A phenylalanine on a surface loop is the most distinctive residue of this site on DsrE, an archaeal sulfur reduction protein. The binder facing it is a helical minibinder of 93 residues. All structures here are computed, and every statement about binding rests on a prediction for the interface, with nothing measured.

Target sequence: MNQTDFYLLGEVMKNIAVIIRNSPFNTIKNSEGLRMSVGLTLKDDKVTVVFMDNGVWSATKLNPEVINAPDTEKQFSALKMLNCKIIADAQSLEERNISKTLDFITIKNREEISKLIAESDIVIPF

Starting binder sequence: SEIEEALEYLDKNSDSLVAFFIEAAISDPEKFKEKLKNLRKFFADEETYRSYKKEAISALKDLLKELDNMSPVVRPYVEKYARMILEILEALD

Folding the sequences together gives this model.
């Protein structure tokens, strides 16, 4: 694509990987990452959410209201309605002995996740 | 400050799970203790709760093994709050 074509397509959809690495109990970063992912998708960018390291605890069923944390169920519902991919790192789950994840979350290995990140236009860590 | 030095040490040298625990405990220990009492209820699945608690306890114990390697500025903060958190976690059902 030459420069003229790029100018005419300056609002081309971007592939964005949102990487959530922090535990949902210890911080609100997981909620902030999910909220941003909803917002980016509403602006017509293609967003994939990836839980890895301590972020994979957010791939499990939680009751955030018990600690007055933001409601992640609404954010997950919005992401599902918008057909966003939500991925959890298989290695991180295994290391933490997590056997039960939310049924709409896809489990991928580290090689698949590395390829997804490498192919993304933007990577945003949380 | 001494608190900033302790938090920087934790960020570089501990599992992020327990680093944030200690940061929260330093900031408001009574609010953090109340939050920890609800740890079991925070997880819908009991097996997930027990894995989380086990990982947190293990990370705190690993951190406490390194006390002698910490500076005199950092050590009192890490020891005080890591032991407090560990006591609470080990007392939870």
């Amino acid at each position: 694509m030459n420069q003229t074509d790029f100018y005419l397509l300056g609002e081309v959809m971007k592939n964005i990987a949102v990487i959530i690495r922090n535990s949902p109990f210890n911080t609100i970063k997981n909620s902030e990452g999910l909220r941003m992912s909803v917002g980016l998708t509403l602006k017509d960018d293609k967003v994939t959410v990836v839980f890895m390291d301590n972020g994979v605890w957010s791939a499990t069923k939680l009751n955030p209201e018990v600690i007055n944390a933001p409601d992640t169920e609404k954010q997950f519902s919005a992401l599902k309605m918008l057909n966003c991919k939500i991925i959890a790192d298989a290695q991180s789950l295994e290391e933490r002995n997590i056997s039960k994840t939310l049924d709409f979350i896809t489990i991928k290995n580290r090689e698949e996740i590395s390829k997804l990140i490498a192919e993304s236009d933007i990577v945003i860590p949380f | 400050s001494e608190i900033e030095e302790a938090l920087e040490y934790l960020d570089k040298n501990s599992d992020s799970l327990v680093a944030f625990f200690i940061e929260a405990a330093i900031s408001d220990p009574e609010k953090f203790k109340e939050k920890l009492k609800n740890l079991r209820k925070f997880f819908a699945d009991e097996e997930t709760y027990r894995s989380y608690k086990k990982e947190a306890i293990s990370a705190l114990k690993d951190l406490l093994k390194e006390l002698d390697n910490m500076s005199p500025v950092v050590r009192p903060y890490v020891e005080k709050y890591a032991r407090m958190i560990l006591e609470i976690l080990e007392a939870l059902d």

That phenylalanine, the target's F25, forms a hydrophobic patch with P24, L62, P64, V66 and I67, which the binder covers mainly with helix 3. The binder's helix 2 meets the target's N22, N26 and N54. The loop after helix 3 runs past the target's K61 and K100, and helix 4 lies against its W57. Every replacement is made in the binder, and each variant is built from and compared with the incumbent, the best design so far.

S16N ranks about level with the starting design. The serine, in helix 2, hydrogen bonds to the target's N54. Asparagine keeps that bond and reaches far enough to bond to the target's N22 too, while the binder's F21 loses contact with N26. Either small polar residue seems to suit this spot, and the serine stays.

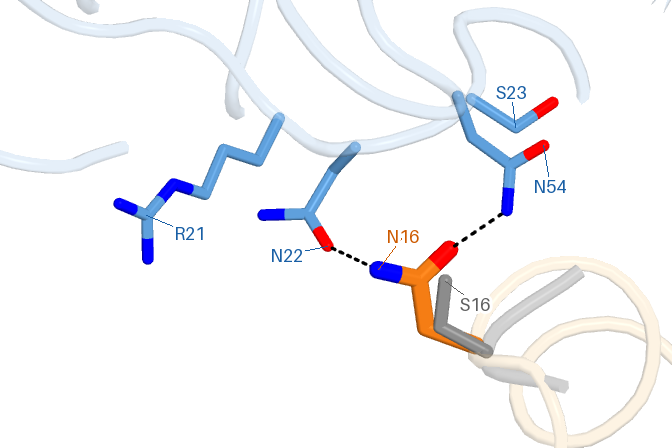
S16N beside the target's R21, N22, S23 and N54, with the old side chain gray, the new one orange and target residues blue. Throughout, dashed lines are the polar contacts of just the one model drawn; the text counts only contacts that most of the models share.

N38D is disfavored by the calculation. Old and new side chains alike rest against the target's V66 from helix 3, and the binder's L17 gains a contact with N54, so the contacts do not explain the decline. The cost may lie in holding a negative charge against a hydrophobic side chain.

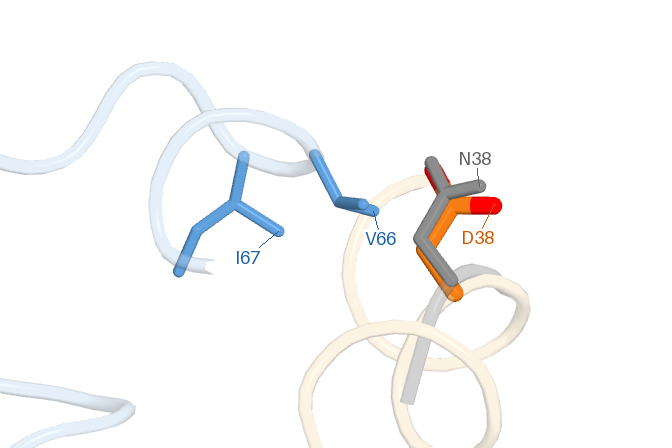
N38D with the target's V66 and I67.

F42S/A44T ranks far worse. F42, in helix 3, normally nestles among the target's P24, F25, L62, P64 and I67 and makes a backbone hydrogen bond with N63. A44, in the following loop, pairs its backbone with that of the target's K61. The variant yields no reliable model of the complex. Removing the large ring is the likelier cause, although this pair alone cannot show it.

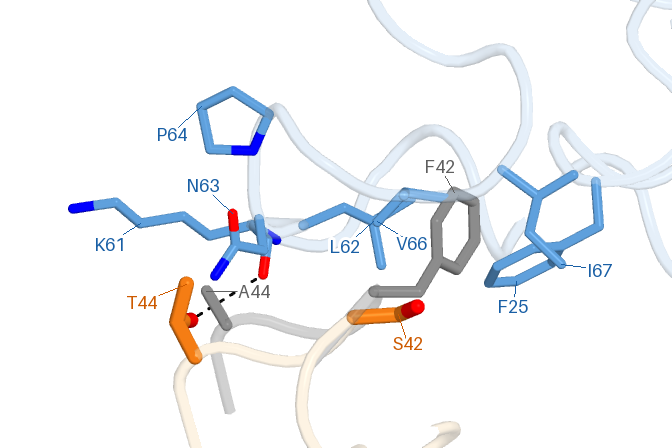
F42S/A44T with the target's F25, K61 to P64, V66 and I67.

F42K is predicted to be severely damaging, and again the binder cannot be placed with confidence. This single replacement shows that position 42 matters in its own right. Lysine has a long aliphatic stem, but it lacks a broad flat face and would bring a charge into the hydrophobic patch.

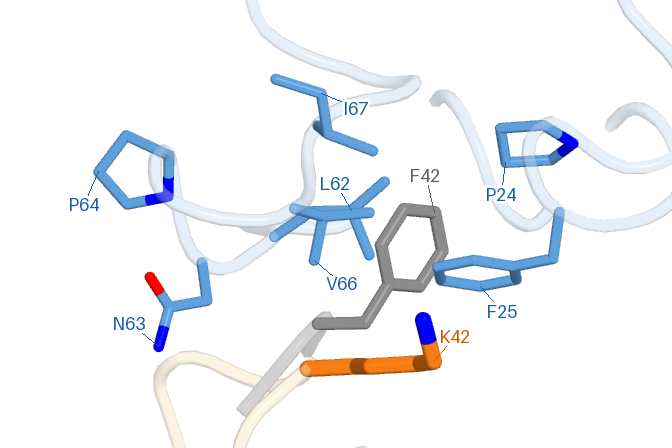
F42K among the target's P24, F25, L62, P64 and I67.

F42G/E47L underperforms by a wide margin in silico. Glycine leaves nothing to fill the space beside the target's F25 and can loosen a helix, while E47, in helix 4, only grazes the target's S99 to begin with. No dependable binding arrangement emerges. The missing ring could account for that, and the effect of the leucine remains unknown.

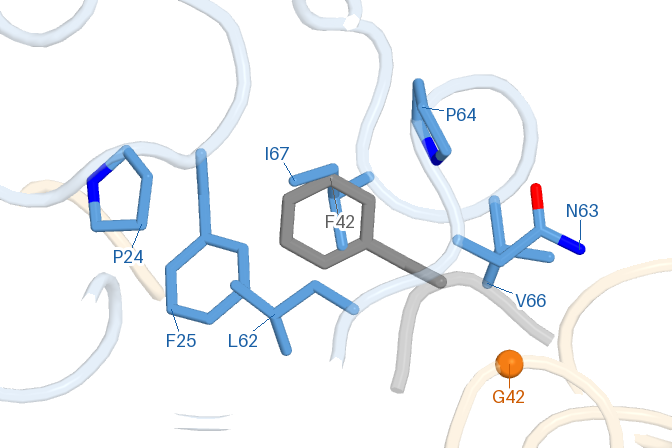
F42G with the target's P24, F25, L62, P64 and I67.

The calculation strongly disfavors K35F. From helix 3, the lysine lays its stem against the target's F25 and I67 and hydrogen bonds to the backbone of F25. Phenylalanine keeps the nonpolar contacts but cannot make the bond. Its neighbors shift as well: the binder's F20 moves from the target's N22 to F25, F21 leaves N26, and L36 leaves F25. The lysine's polar tip probably helps hold this loop in register.

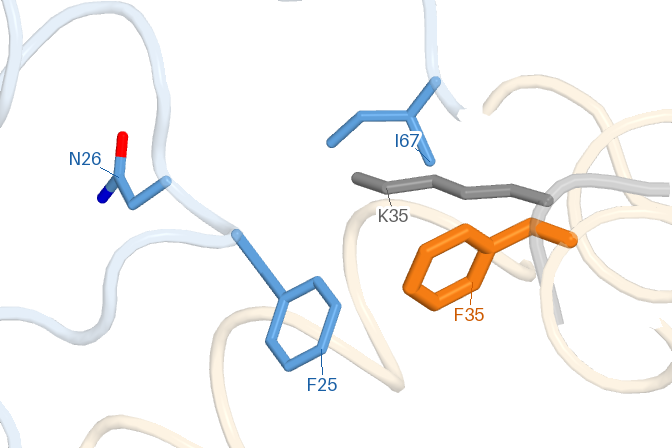
K35F beside the target's F25, N26 and I67.

F42L/A44L ranks far below the incumbent. With leucine replacing both the ring in the hydrophobic patch and the alanine beside the target's K61, the modelled complex is too uncertain to read contacts from. Hydrophobicity alone may not be enough at position 42, though the second replacement clouds that inference.

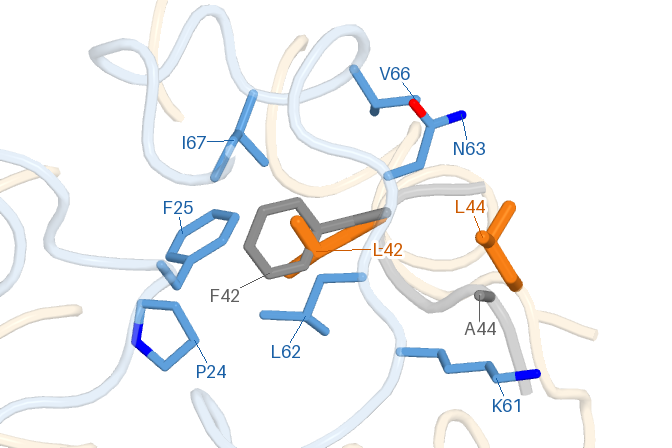
F42L/A44L with the target's P24, F25, K61, L62, N63, V66 and I67.

L17I/T48Y underperforms in silico. In helix 2, isoleucine settles against the target's N54, which leucine only brushes. In helix 4, tyrosine keeps the threonine's contacts with the target's W57 and T60, reaches I98, and hydrogen bonds to the backbone of S99 and K100. However, the binder's D45 loses its close packing with K100, and S51 leaves W57. The bulky ring may be displacing useful neighbors, but the two replacements cannot be separated.

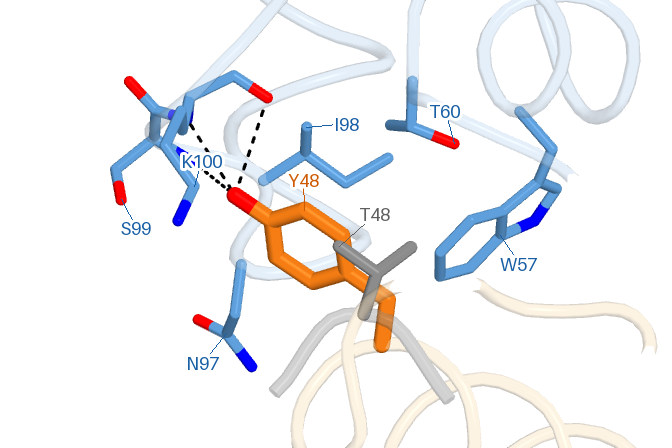
T48Y with the target's W57, T60 and N97 to K100.

N38A is predicted to be tolerated, with no real change in rank, and the incumbent stands. Alanine only skims the target's V66 and I67, where asparagine lies against V66. That contact therefore looks dispensable, which supports the idea that aspartate's problem at this position is its charge.

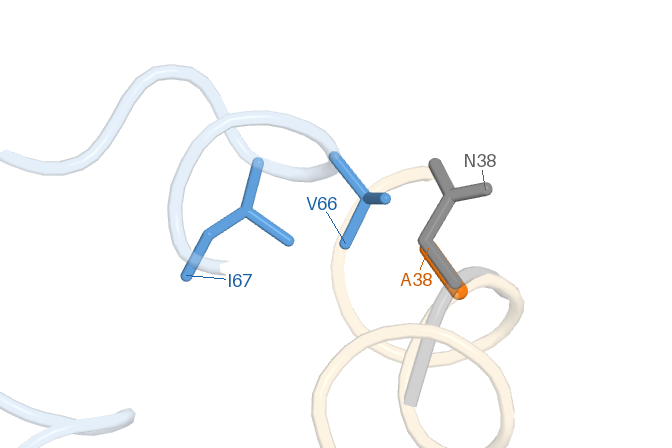
N38A with the target's V66 and I67.

V18T/A44L ranks worse. Position 18, in helix 2, has no lasting contact with the target in either form. Leucine at 44 keeps the backbone bond to the target's K61 and spreads onto L62 and N63, but the binder's K41 loses its backbone bond to N63. The larger side chain may disturb the pairing of the two chains, or the threonine may unsettle the binder's own fold.

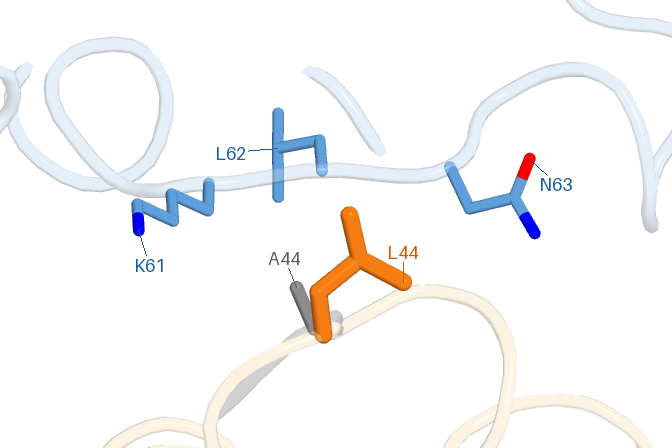
A44L along the target's K61, L62 and N63.

K35L is predicted to do heavy damage. Like phenylalanine, leucine still touches the target's F25 and I67 but gives up the hydrogen bond to the F25 backbone, and the binder's F20, F21 and L36 shift in much the same way. An aromatic and an aliphatic replacement giving the same result suggests that what is missing is the lysine's charged, hydrogen-bonding end.

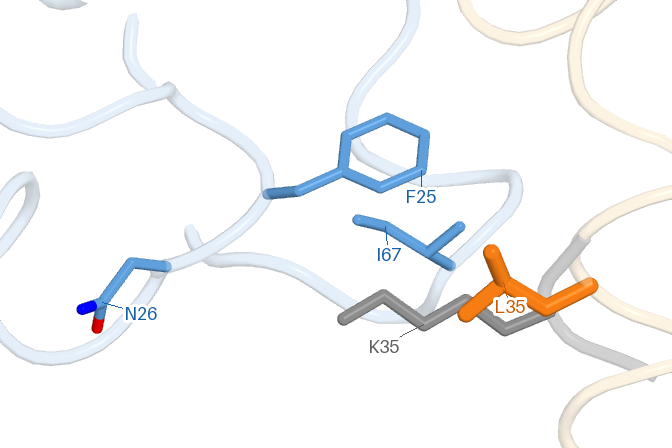
K35L beside the target's F25, N26 and I67.

F20N/A24G is favored by the calculation and becomes the incumbent. Both positions are in helix 2. F20 presses on the target's N22 and N26, whereas asparagine sits lightly near N22, S23, N26 and T27. Glycine at 24 comes just within reach of N26, where alanine has no consistent contact. The binder's K35 gains a hydrogen bond to N26, and F21 loses its contact there. Less bulk may give this polar loop room to meet the lysine, though neither replacement can be credited alone.

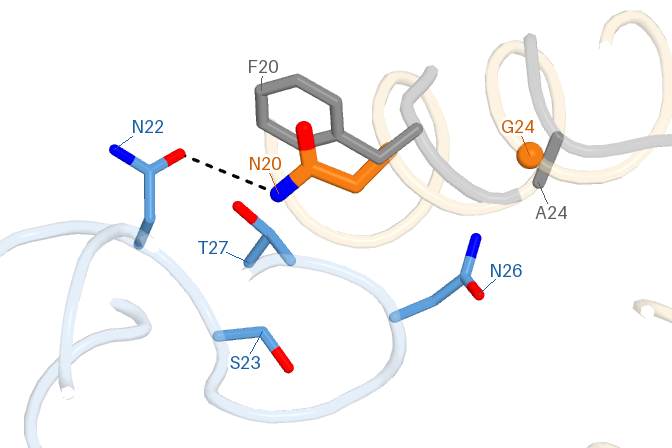
F20N/A24G facing the target's N22, S23, N26 and T27.

D45E ranks far worse than the new incumbent. The aspartate, in the loop before helix 4, forms a salt bridge with the target's K100. Glutamate has the same charge and one more methylene, yet hardly reaches the lysine. The binder also loses the contacts of N38 with V66 and F42 with P64, and a hydrogen bond from S51 to the N97 backbone. The salt bridge apparently depends on the shorter side chain's geometry.

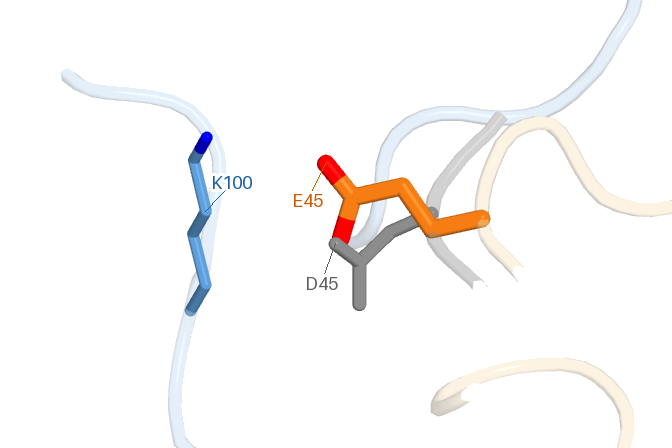
D45E next to the target's K100.

L39I leaves the ranking essentially unchanged and is not carried forward. Either isomer leans on the target's F25 from helix 3, and the only loss is the light contact between the binder's N38 and V66. This position seems to accept aliphatic bulk with either branching pattern.

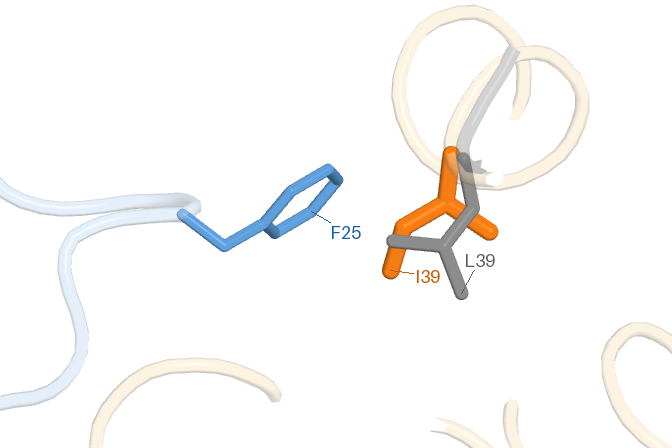
L39I against the target's F25.

F42M/D45S is heavily disfavored. Methionine keeps the backbone bond with the target's N63 and touches F25, V66 and I67, but lets go of P24, L62 and P64. Serine makes no persistent contact, so the salt bridge to K100 is gone. The binder's K35 and L36 also slip off I67 and F25, respectively. Both positions are sensitive when replaced singly, so either could be responsible.

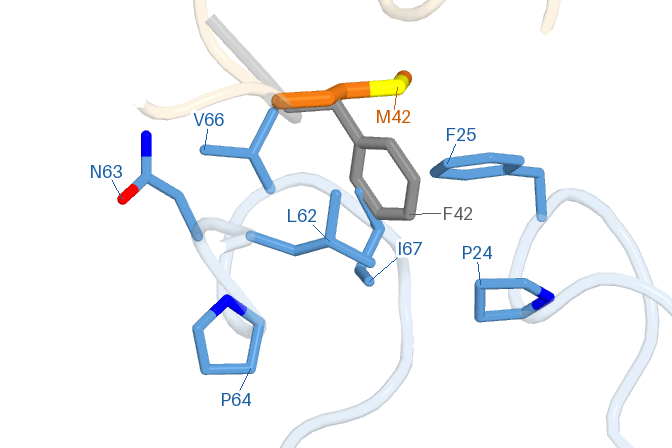
F42M among the target's P24, F25, L62 to P64, V66 and I67.

S51N makes no appreciable difference in silico, so serine is retained. In helix 4, the serine touches the target's W57 and hydrogen bonds to the backbone of N97. Asparagine keeps the bond and drops the W57 contact, which suggests that a small hydrogen-bonding residue is sufficient here.

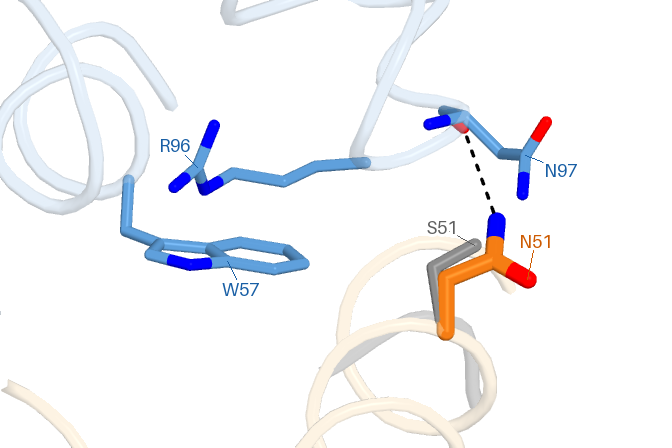
S51N with the target's W57, R96 and N97.

E55Y outperforms the incumbent in silico and takes its place. The glutamate, in helix 4, lies against the target's W57 and R96 without forming a salt bridge. Tyrosine keeps both contacts and adds a hydrogen bond to R96. Elsewhere, the binder's L17 meets N54, S51 meets N97, and N20 gains a backbone hydrogen bond with N26. An aromatic ring with a polar tip plausibly suits this spot, since tryptophan and arginine both offer flat surfaces and arginine is a ready hydrogen-bond donor.

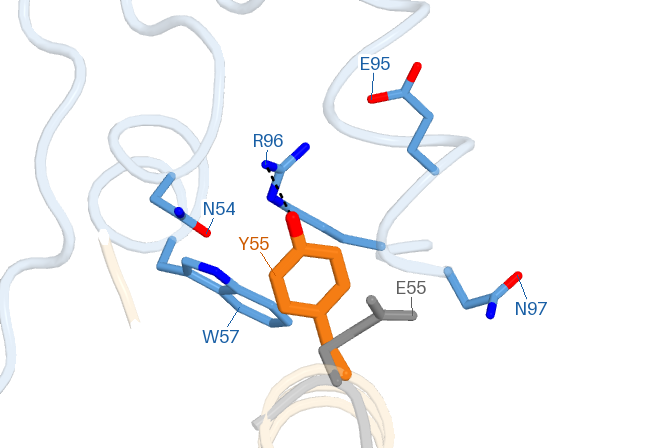
E55Y with the target's N54, W57, E95, R96 and N97.

L17Y/N38Y is predicted to be highly damaging. Tyrosine at 17 keeps the leucine's contact with the target's N54, extends to S23 and makes a backbone hydrogen bond with N26. Tyrosine at 38 has only a glancing contact with V66 and I67. Despite some other gains, the binder loses the S16 bond to N54, the N20 backbone bond to N26 and the contact of F32 with N26. Crowding of the polar network around helix 2 is a reasonable guess, but neither tyrosine is tested alone.

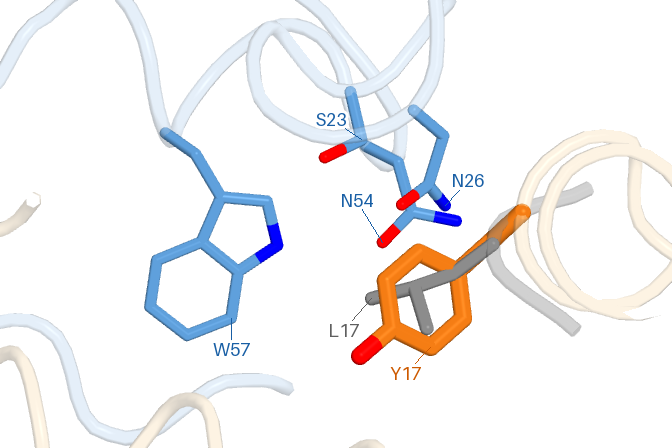
L17Y with the target's S23, N26, N54 and W57.

A44T ranks on a par with the incumbent and is not adopted. Like alanine, threonine rests against the target's K61 and hydrogen bonds to its backbone. The binder's F42 picks up V66 as N38 releases it, and F43 reaches W57. This tolerance, although seen in a later background, points to the loss of phenylalanine as the main trouble in F42S/A44T.

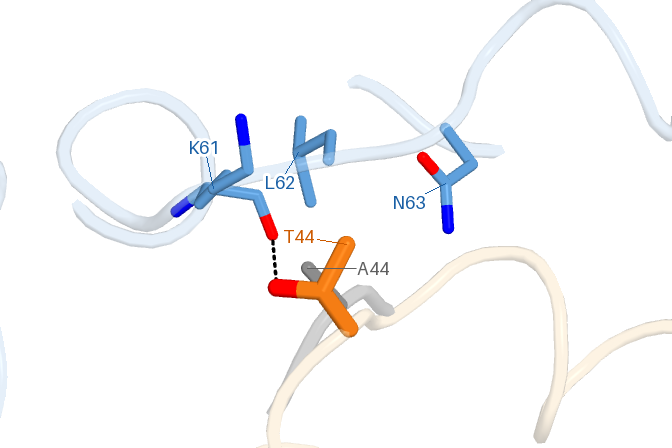
A44T along the target's K61, L62 and N63.

The best design overall carries F20N/A24G/E55Y. It ranks better than the starting design, and its interface is predicted with confidence.

Final binder sequence: SEIEEALEYLDKNSDSLVANFIEGAISDPEKFKEKLKNLRKFFADEETYRSYKKYAISALKDLLKELDNMSPVVRPYVEKYARMILEILEALD

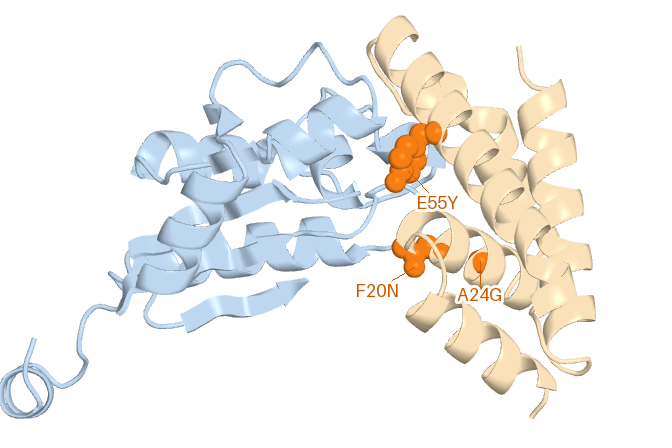
The final complex, with the target pale blue, the binder pale orange and the side chains that differ from the start as orange spheres.

The predictions favor a binder that covers the target's F25 patch with phenylalanine at 42, supported by leucine or isoleucine at 39, and that pairs its backbone with the target's K61 and N63. They favor lysine at 35, whose stem lies on F25 and I67 while its tip can bond to the loop, and aspartate at 45 for the salt bridge with K100. Facing the target's W57 and R96, tyrosine at 55 is preferred to glutamate. Near N22 and N26, the lighter combination of asparagine at 20 and glycine at 24 is preferred. There is some freedom at the edges: serine or asparagine at 16 and 51, asparagine or alanine at 38, and alanine or threonine at 44.

The calculations argue against giving up the ring at 42, making 35 purely hydrophobic, lengthening the acid at 45 or placing aspartate beside the target's V66. Larger side chains at 17, 38, 44 and 48 also accompany poorer predictions, though only in paired replacements. Extra contacts are no guarantee of better predicted binding on this target, particularly when they displace existing hydrogen bonds.